Designing a minibinder against an archaeal PadR-like regulator

The target, a PadR-like transcriptional regulator from Archaea, has this sequence: MVELLKCTNKKGKKLGLITIYIFHTLKKKPKSGYEILSEIRQKCGNEWSPSKGTIYPLLKQLEQEQLIRIKNVGPRSKNIFELSPKGRRLLLSMCKEKKELKERFSYFRNLFADILGQEKMDIFNLILEIKETSITKSKKGEVKRILQNCLSKLKKIE

The starting binder, with 64 residues in four helices, is: SKLDKVEELIEAFVEQNPDLTELQHFFFSDDVIEMLKTFAGFNSEQMKQLKKFLKDEYIKYFIN

This is the structural model for those sequences.
Amino acid sequence: MVELLKCTNKKGKKLGLITIYIFHTLKKKPKSGYEILSEIRQKCGNEWSPSKGTIYPLLKQLEQEQLIRIKNVGPRSKNIFELSPKGRRLLLSMCKEKKELKERFSYFRNLFADILGQEKMDIFNLILEIKETSITKSKKGEVKRILQNCLSKLKKIE
Amino acid sequence: SKLDKVEELIEAFVEQNPDLTELQHFFFSDDVIEMLKTFAGFNSEQMKQLKKFLKDEYIKYFIN
Repeated sequence: MVELLKCTNKKGKKLGLITIYIFHTLKKKPKSGYEILSEIRQKCGNEWSPSKGTIYPLLKQLEQEQLIRIKNVGPRSKNIFELSPKGRRLLLSMCKEKKELKERFSYFRNLFADILGQEKMDIFNLILEIKETSITKSKKGEVKRILQNCLSKLKKIE
Repeated sequence: SKLDKVEELIEAFVEQNPDLTELQHFFFSDDVIEMLKTFAGFNSEQMKQLKKFLKDEYIKYFIN
């Protein structure tokens, strides 16, 4: 079994992927623990979602470490959490350039190459590069149509 | 099948990297996944034509 939930920051501390998600979603706006859990379940499905018994002790630990804080108490005494200034600085130090994203993607890219072969993997990488460039030059809708038309024509070749 | 393994791998990557949600929509959007599934079944001639087309369009629209 691959232990995919282990993360280590530059200082060698282990940070769970759930902790990273909590920081990211609280960066957008303050939320209750129930809202955070509901978001995770909606995005990842129940099989990959933490239980209440995992998420609430984690929120308490993050508050005790001053990485998140209670902004206010909402209806029915629900704590509304927000990212603290310390938590924001830690998130920024963990959020790095696209190169760290490419490192995680590189693991799966190697698996794709083993399954598909290098030629098809090279095409996949080219499509991603075109898509990234299309956003930079504000042409993303045009690129999507052109690529879809090309693939449709090539599927019809006998 | 190889296509089934590719789908499982993409789903595992998305599920195991929830902190990448914003970037997942960019890299593993439905249109990109559908394109991958389409050309994964292409033969060598179809792949040759696709590669030429992509390079030509990349140069035409985005470098020039």

The site is mostly helical. The binder's first two helices meet a hydrophobic patch around target Phe105, Phe108 and Phe112. Its other two lie against a second patch that includes target Ile123, Phe124, Ile127, Leu151 and Leu154, with charged residues around the edges. All structures and binding effects here come from computation, and none is an experimental finding. Each round mutates the best design so far and is compared with it.

What happens when the binder takes Lys2 to Met, Gln46 to Met and Phe53 to Ser?

Prediction: The mutations impair binding, and the starting design stays. Originally, Lys2 touches target Ile115, Gln46 hydrogen-bonds to the backbone of target Leu154, and Phe53 rests on target Ile146 and Cys150. Serine offers little of a ring's hydrophobic surface, but the variant cannot be placed reliably, so the cause is uncertain.

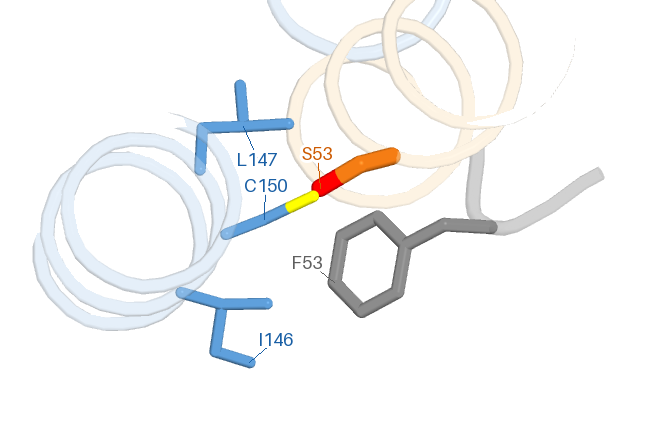
Phe53 to Ser is overlaid on the earlier pose near target Ile146 and Cys150, with the old side chain gray, the new one orange and target residues blue. Here and below, any dashes link polar atoms that lie close in one sampled model; only those that persist from model to model count as bonds in the text.

How does the binder fare with Phe27 to Met, Met35 to Ile and Phe62 to Leu?

Prediction: The set is neutral and is not kept. Residue 27 trades target Leu128 for Phe105, while Ile35 retains target Leu147 and Leu151 and adds Ile127. Leu62 keeps a backbone hydrogen bond to target Lys137 but leaves Lys139 and Val143. All three remain hydrophobic, and their gains and losses may cancel.

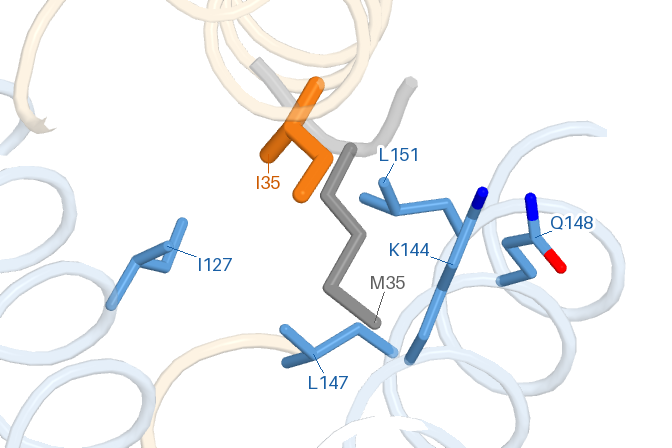
Met35 to Ile is shown with target Ile127, Leu147 and Leu151.

What follows from Pro18 to Lys, Lys51 to Arg and Phe62 to Ser?

Prediction: The calculation favors this set, and all three carry forward. Loop position 18 has no lasting target contact either way, and Arg51 lies against target Ile123 as the lysine did. Ser62 only grazes target Thr133 and Lys137, giving up the phenylalanine's contacts. Elsewhere, binder Phe28 gains target Phe124, but the mutated residues' own contacts do not explain the gain.

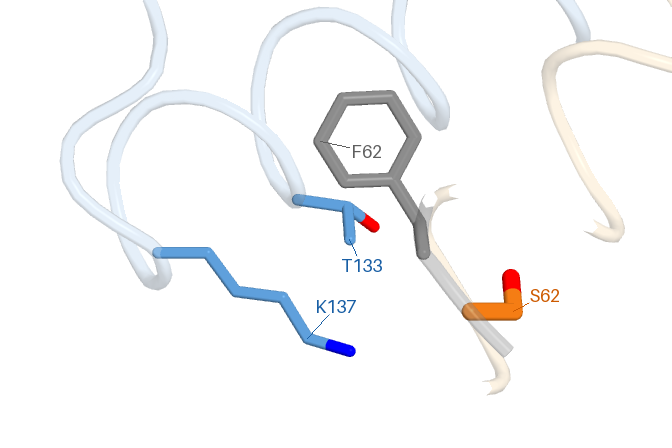
Phe62 to Ser appears near target Thr133 and Lys137, with the old binder overlaid on the new pose.

What is the effect of Phe39 to Val with Gln49 to Glu?

Prediction: The pair is computed to be unfavorable and is dropped. Phe39, in the third helix, contacts target Lys120, Ile123, Phe124 and Ile127, whereas valine only skims this surface. Glu49 still touches target Leu154. The shorter reach of valine is the likelier cause, though it is not tested alone.

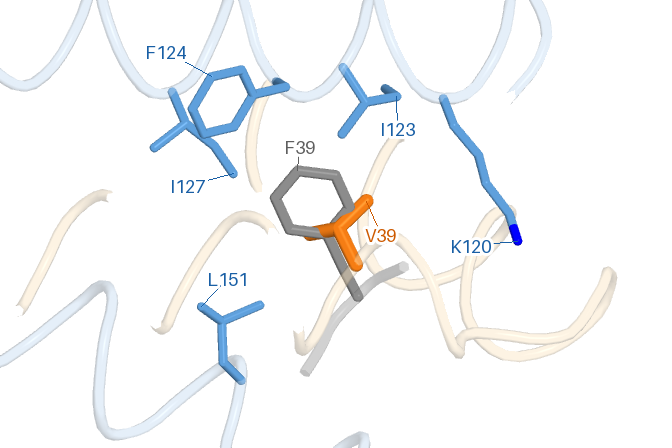
Phe39 to Val is shown among target Lys120, Ile123, Phe124 and Ile127.

And if Phe39 to Val comes with Leu36 to Ala?

Prediction: This is a large predicted loss, so neither is kept. Leu36 sits against target Phe112 and Phe124, one helical turn from Phe39, and the variant has no dependable pose. Shrinking both neighbors probably leaves a hollow in the middle of the interface.

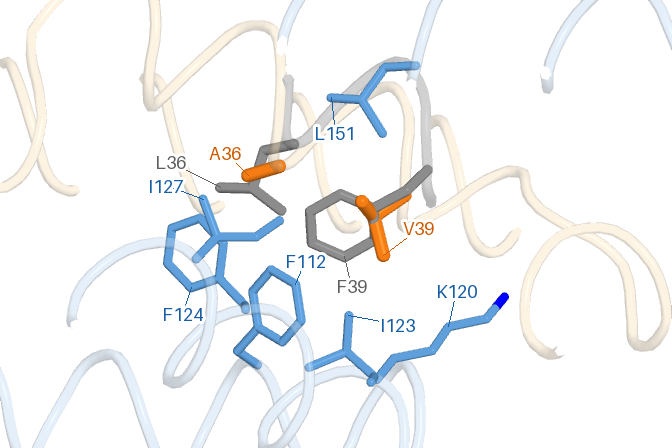
Phe39 to Val and Leu36 to Ala are shown with target Phe112, Ile123 and Phe124.

How do Asp19 to Ser and Asp31 to Asn affect the binder?

Prediction: They are deleterious and are set aside. Asp19 forms a salt bridge with target Arg104, and Asp31 forms one with target Lys131. Both bridges disappear, although Asn31 still touches target Lys144. Neutral side chains cannot offset these positive charges, which plausibly accounts for the loss.

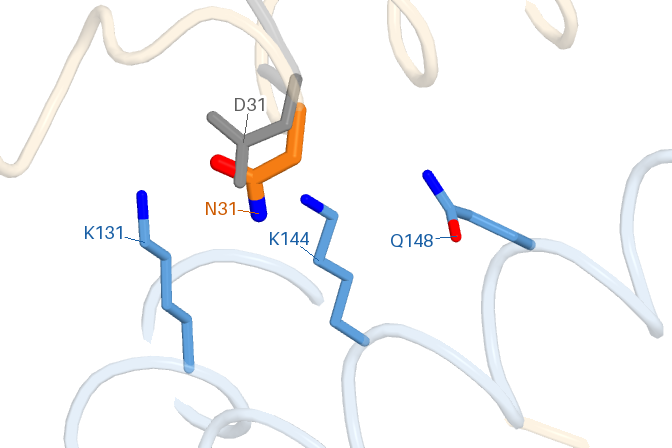
Asp31 to Asn is shown near target Lys131, Lys144 and Gln148.

What comes of Gln46 to Glu together with Gln49 to Glu?

Prediction: The calculation strongly disfavors the pair, which is discarded. Both glutamines, early in the fourth helix, contact target Leu154, and the variant's position is unresolved. A charged glutamate cannot donate a hydrogen bond as Gln46 can, and the added charges may also repel nearby target Glu158.

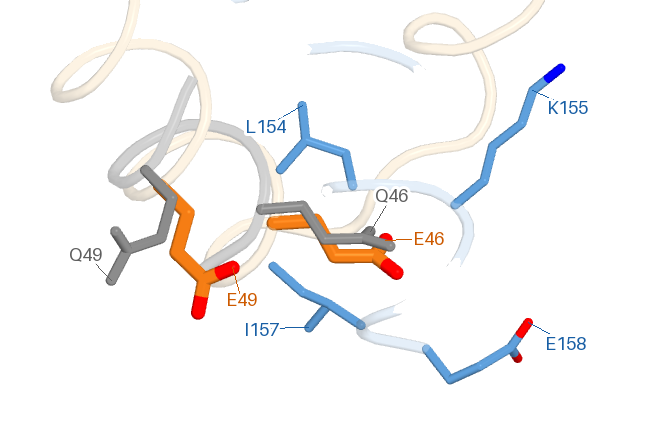
Gln46 to Glu and Gln49 to Glu are shown with target Leu154, Lys155 and Glu158.

Where do Asn17 to Asp, Glu22 to Asp and Phe53 to Tyr leave the design?

Prediction: They impair binding and are not adopted. Asp17 loses the asparagine's hydrogen bond to target Arg104, despite its complementary charge. Position 22 has no lasting contact in either form, and Tyr53 keeps target Ile146 and Cys150. The pose also shifts, loosening several first-helix contacts, so no single cause can be picked out.

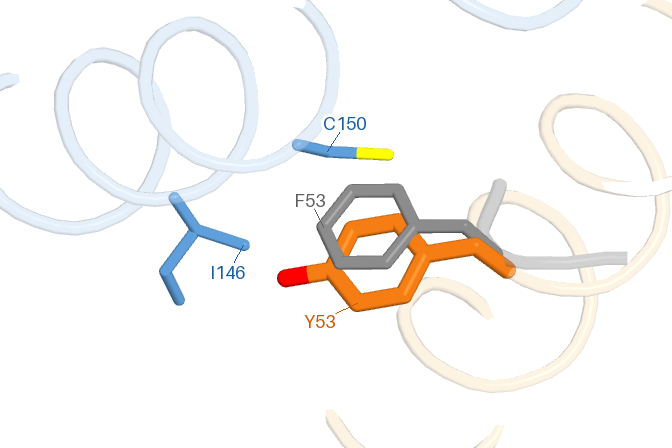
Phe53 to Tyr appears beside target Ile146 and Cys150, with the old binder overlaid on the new pose.

What about Phe13 to Met with Gln46 to Leu?

Prediction: The pair is computed to be highly unfavorable and is dropped. Phe13 lies against target Arg104, Phe105 and Phe108; methionine lacks its flat ring, and leucine cannot make the side-chain hydrogen bond of Gln46. No reliable pose emerges. That now holds for all three replacements of Gln46, though each comes with other mutations.

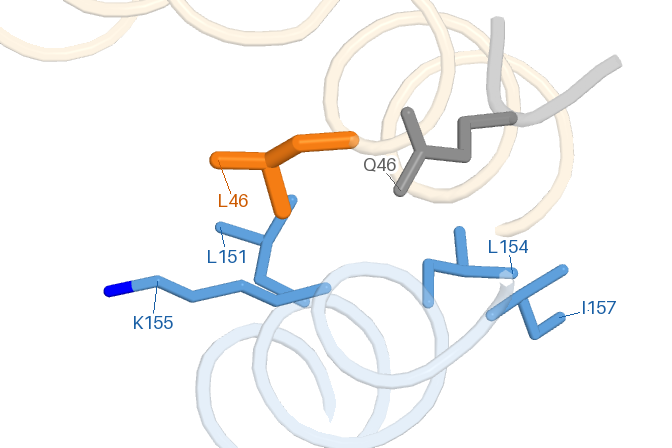
Gln46 to Leu is overlaid on the earlier pose near target Leu151, Leu154 and Ile157.

How does the binder respond to Gln49 to Glu and Tyr61 to Gly?

Prediction: The change is neutral, and the best design so far stays. Glu49 keeps target Leu154, while Gly61 loses the tyrosine's contacts with target Lys137, Lys139 and Val143. This end of the helix may contribute little, or a new contact between binder Ile63 and target Ile130 may compensate. The tolerance of Glu49 here also points toward Val39 and Glu46 in the earlier losses.

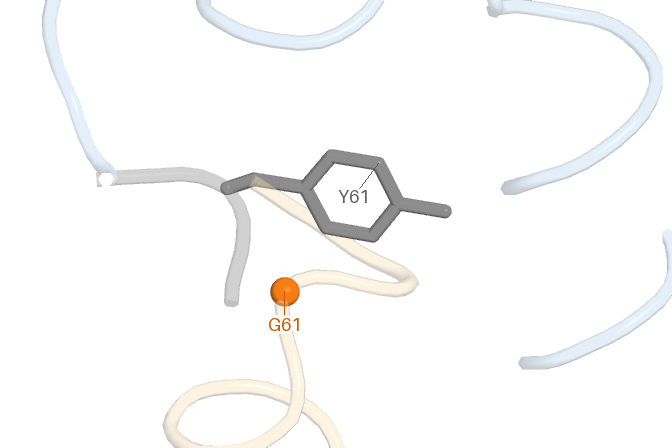
Tyr61 to Gly is shown with the old binder overlaid on the new pose and no target residue near enough to draw.

What do Ile10 to Val and Thr21 to Val do?

Prediction: They give a predicted loss and are left behind. Ile10 presses on target Phe108, which valine, one carbon smaller, hardly reaches. Position 21 stays clear of the target. Looser packing by the first helix is a reasonable explanation, although Val21 could affect the binder's own fold.

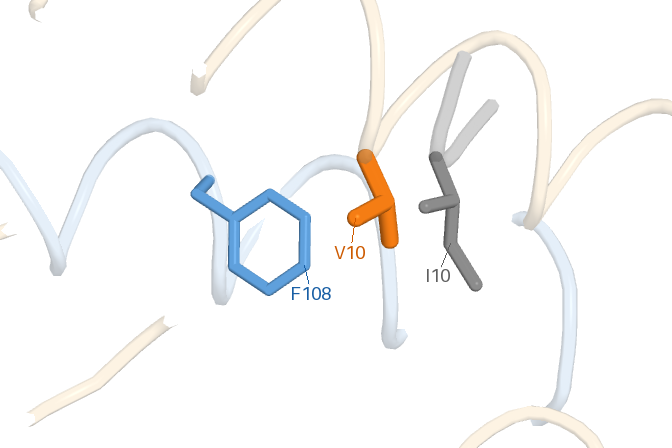
Ile10 to Val is shown beside target Phe108.

What happens with Phe42 to Leu and Asn43 to Met?

Prediction: These loop mutations are strongly deleterious and are not kept. Phe42 contacts target Leu151, Leu154 and Lys155 and makes a backbone hydrogen bond to target Lys120, while Asn43 only brushes target Glu158. The variant cannot be docked with confidence. The ring may brace this loop, but altering the asparagine could also disturb the turn.

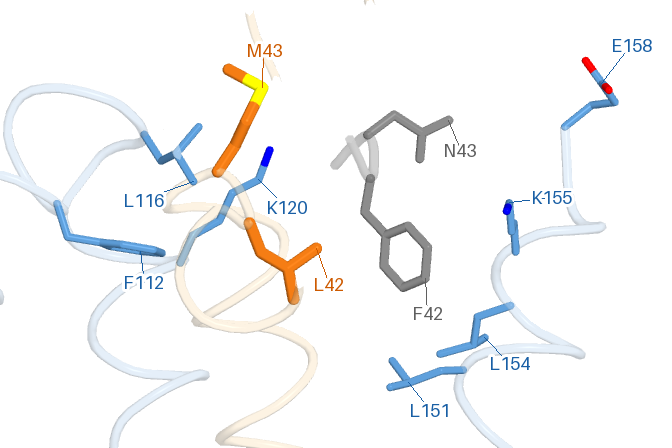
Phe42 to Leu and Asn43 to Met are overlaid on the earlier pose near target Lys120, Leu154 and Glu158.

How do Met47 to Ile and Ile63 to Leu compare?

Prediction: They are beneficial, and both join the best design so far. Ile47 touches target Glu119, Lys120 and Ile123, just as methionine did, and Leu63 loses a faint contact with target Lys137. A less flexible side chain at position 47 might cost less to hold in place, but the contacts give no clear reason.

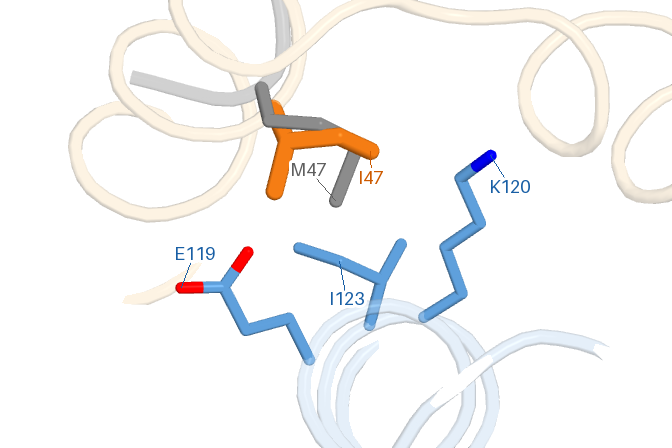
Met47 to Ile is shown with target Glu119, Lys120 and Ile123.

What follows from Ile47 to Leu and Leu50 to Ala?

Prediction: The pair improves binding and is carried forward. Leu47 keeps target Glu119 and Lys120 but leaves Ile123. Leu50 lay against target Ile123, Leu151 and Leu154, whereas alanine makes only light contact. Binder Asp31, meanwhile, exchanges its salt bridge to target Lys131 for a hydrogen bond to Gln148. Less bulk may let the helices settle differently, and both new residues suit a helix.

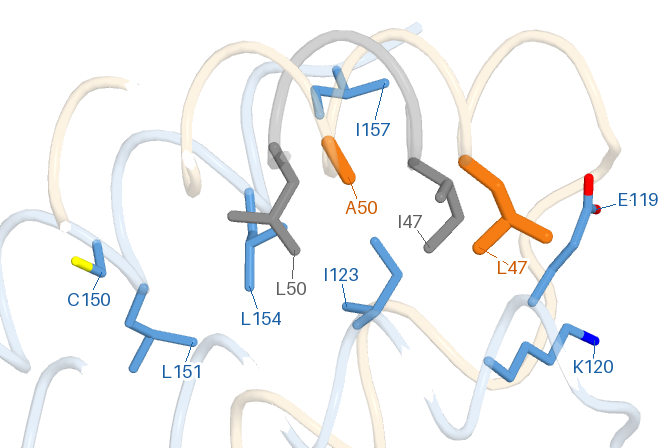
Ile47 to Leu and Leu50 to Ala are shown with target Lys120, Ile123 and Leu154.

What is the result of Leu20 to Asn with Leu36 to Ala?

Prediction: The calculation disfavors them, and neither stays. Leu20 covers target Glu97, Leu101 and Arg104, but polar Asn20 merely grazes Arg104. Ala36 touches target Phe124 instead of Phe112, and binder Val6 loses target Phe112 and Ile115. Reduced hydrophobic cover probably contributes, as in the other variant carrying Ala36.

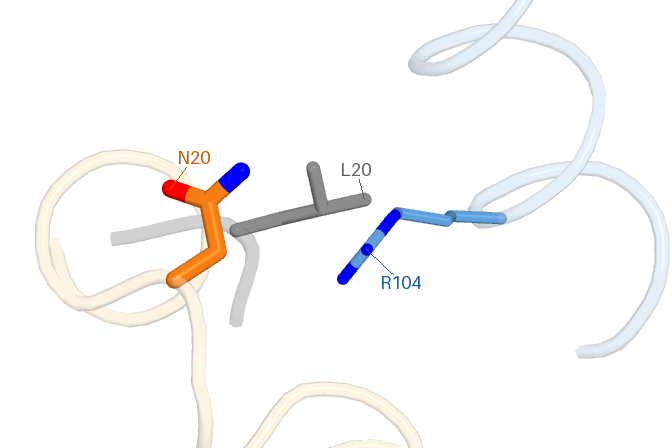
Leu20 to Asn appears near target Arg104, with the old binder overlaid on the new pose.

How does the design fare with Phe13 to Leu and Leu23 to Met?

Prediction: The outcome is a predicted loss, and the pair is dropped. Leu13 keeps target Phe108 and gains Phe112, but gives up Arg104 and Phe105. Met23 meets target Leu101 more fully than leucine did, while several first-helix contacts vanish. Both replacements of Phe13 accompany losses, suggesting that a ring suits this aromatic patch.

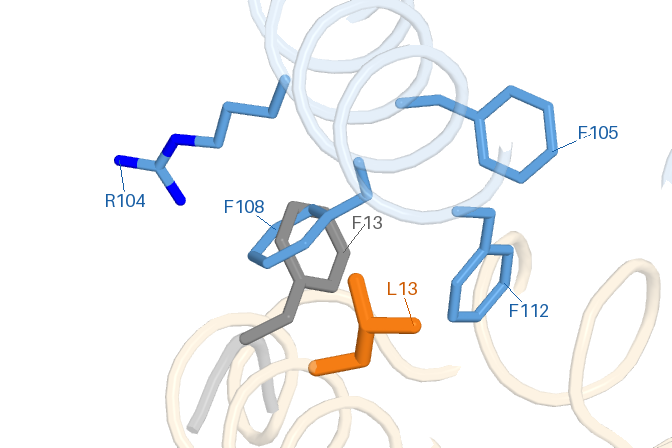
Phe13 to Leu is shown with target Arg104, Phe105, Phe108 and Phe112.

What about Leu3 to Lys, Phe53 to Tyr and Ser62 to Leu?

Prediction: The set is computed to be unfavorable and is not adopted. Lys3 loses a marginal contact with target Leu116, and Leu62 makes a backbone hydrogen bond to target Lys137. Tyr53 keeps target Lys153 and Ile157 but loses Cys150 and Leu154, perhaps because its hydroxyl suits that nonpolar surface poorly. Binder Lys2 also approaches the like charge of target Lys120.

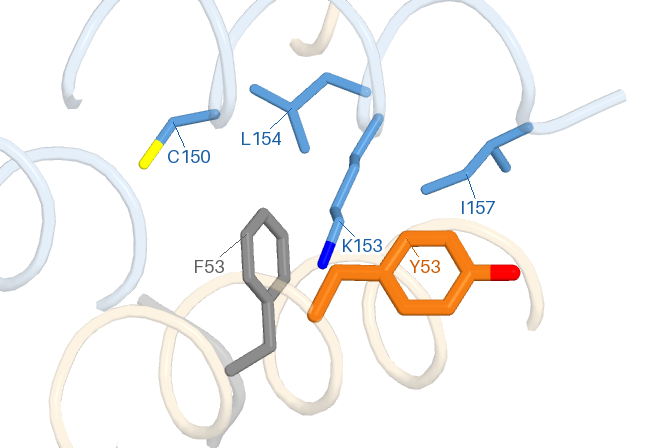
Phe53 to Tyr is shown with target Cys150, Lys153, Leu154 and Ile157.

What do Thr38 to Asp and Tyr58 to Glu bring?

Prediction: They severely impair binding and are discarded. Thr38 rests on target Leu154 and Lys155, and Tyr58 on target Glu129 and Ile130. The variant has no trustworthy pose. Both mutations would put a charge against a hydrophobic residue, and Glu58 may also repel target Glu129.

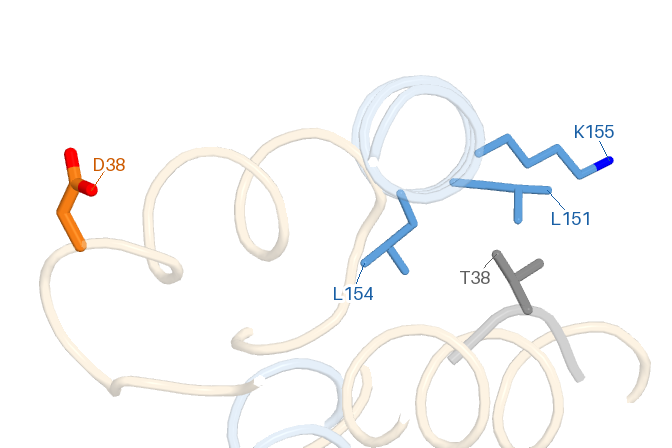
Thr38 to Asp is overlaid on the earlier pose near target Leu151, Leu154 and Lys155.

What happens with Val6 to Ile and Phe27 to Met?

Prediction: The calculation favors the pair, and both are kept. Ile6 retains target Phe112, Ile115 and Leu116 with a little more bulk. Met27 keeps target Phe105 and Leu128 and adds Phe108, perhaps because a flexible chain fits between the rings. Met27 also appears in an earlier neutral set, so the credit cannot go to it alone.

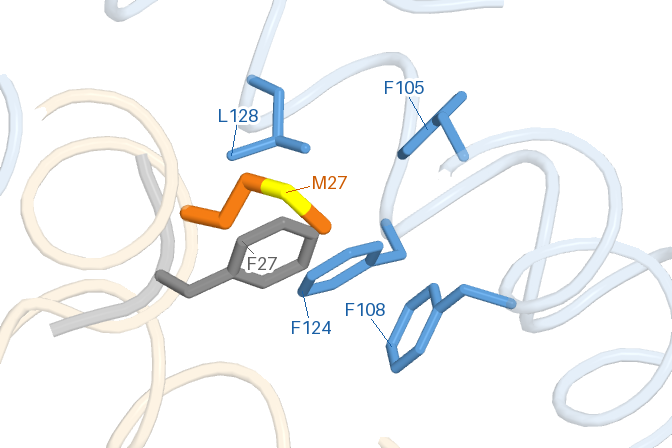
Phe27 to Met is shown among target Phe105, Phe108, Phe124 and Leu128.

This design is the best overall, with a confidently modelled interface and a large predicted gain over the start. It carries Ile6, Lys18, Met27, Leu47, Ala50, Arg51, Ser62 and Leu63.

Its sequence is: SKLDKIEELIEAFVEQNKDLTELQHFMFSDDVIEMLKTFAGFNSEQLKQARKFLKDEYIKYSLN

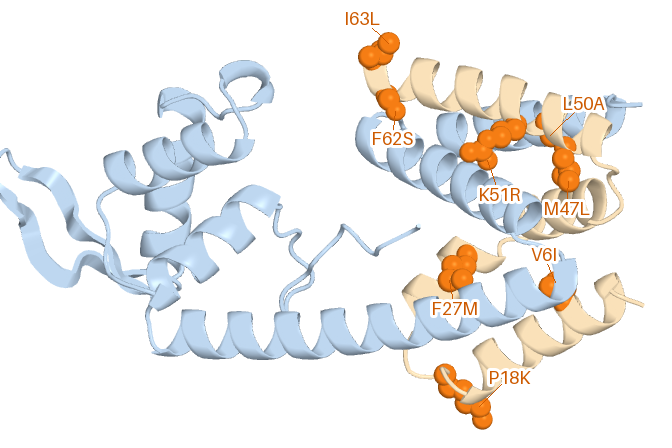
The whole final complex is shown with the target pale blue, the binder pale orange and side chains that differ from the start as orange spheres.

The predictions favor broad hydrophobic cover of both patches, though no mutation is tested alone. Against target Phe105, Phe108 and Phe112, they favor binder Ile6, Ile10, Phe13, Met27 and Leu36, with Leu20 beside target Leu101. Binder Phe39 covers target Ile123, Phe124 and Ile127, Phe42 and Phe53 meet target Leu154 and Ile157, and Tyr58 meets target Ile130. Bulk is not needed everywhere: favored designs have alanine at binder position 50 and serine at 62.

At the edges, the predictions favor binder Asn17 and Asp19 facing target Arg104, and glutamine at binder position 46. They argue against shrinking binder residues 10, 36 and 39, removing the rings at 13, 42 and 53, putting tyrosine at 53, neutralizing Asp19 and Asp31 together, or placing acids at 38, 46 and 58.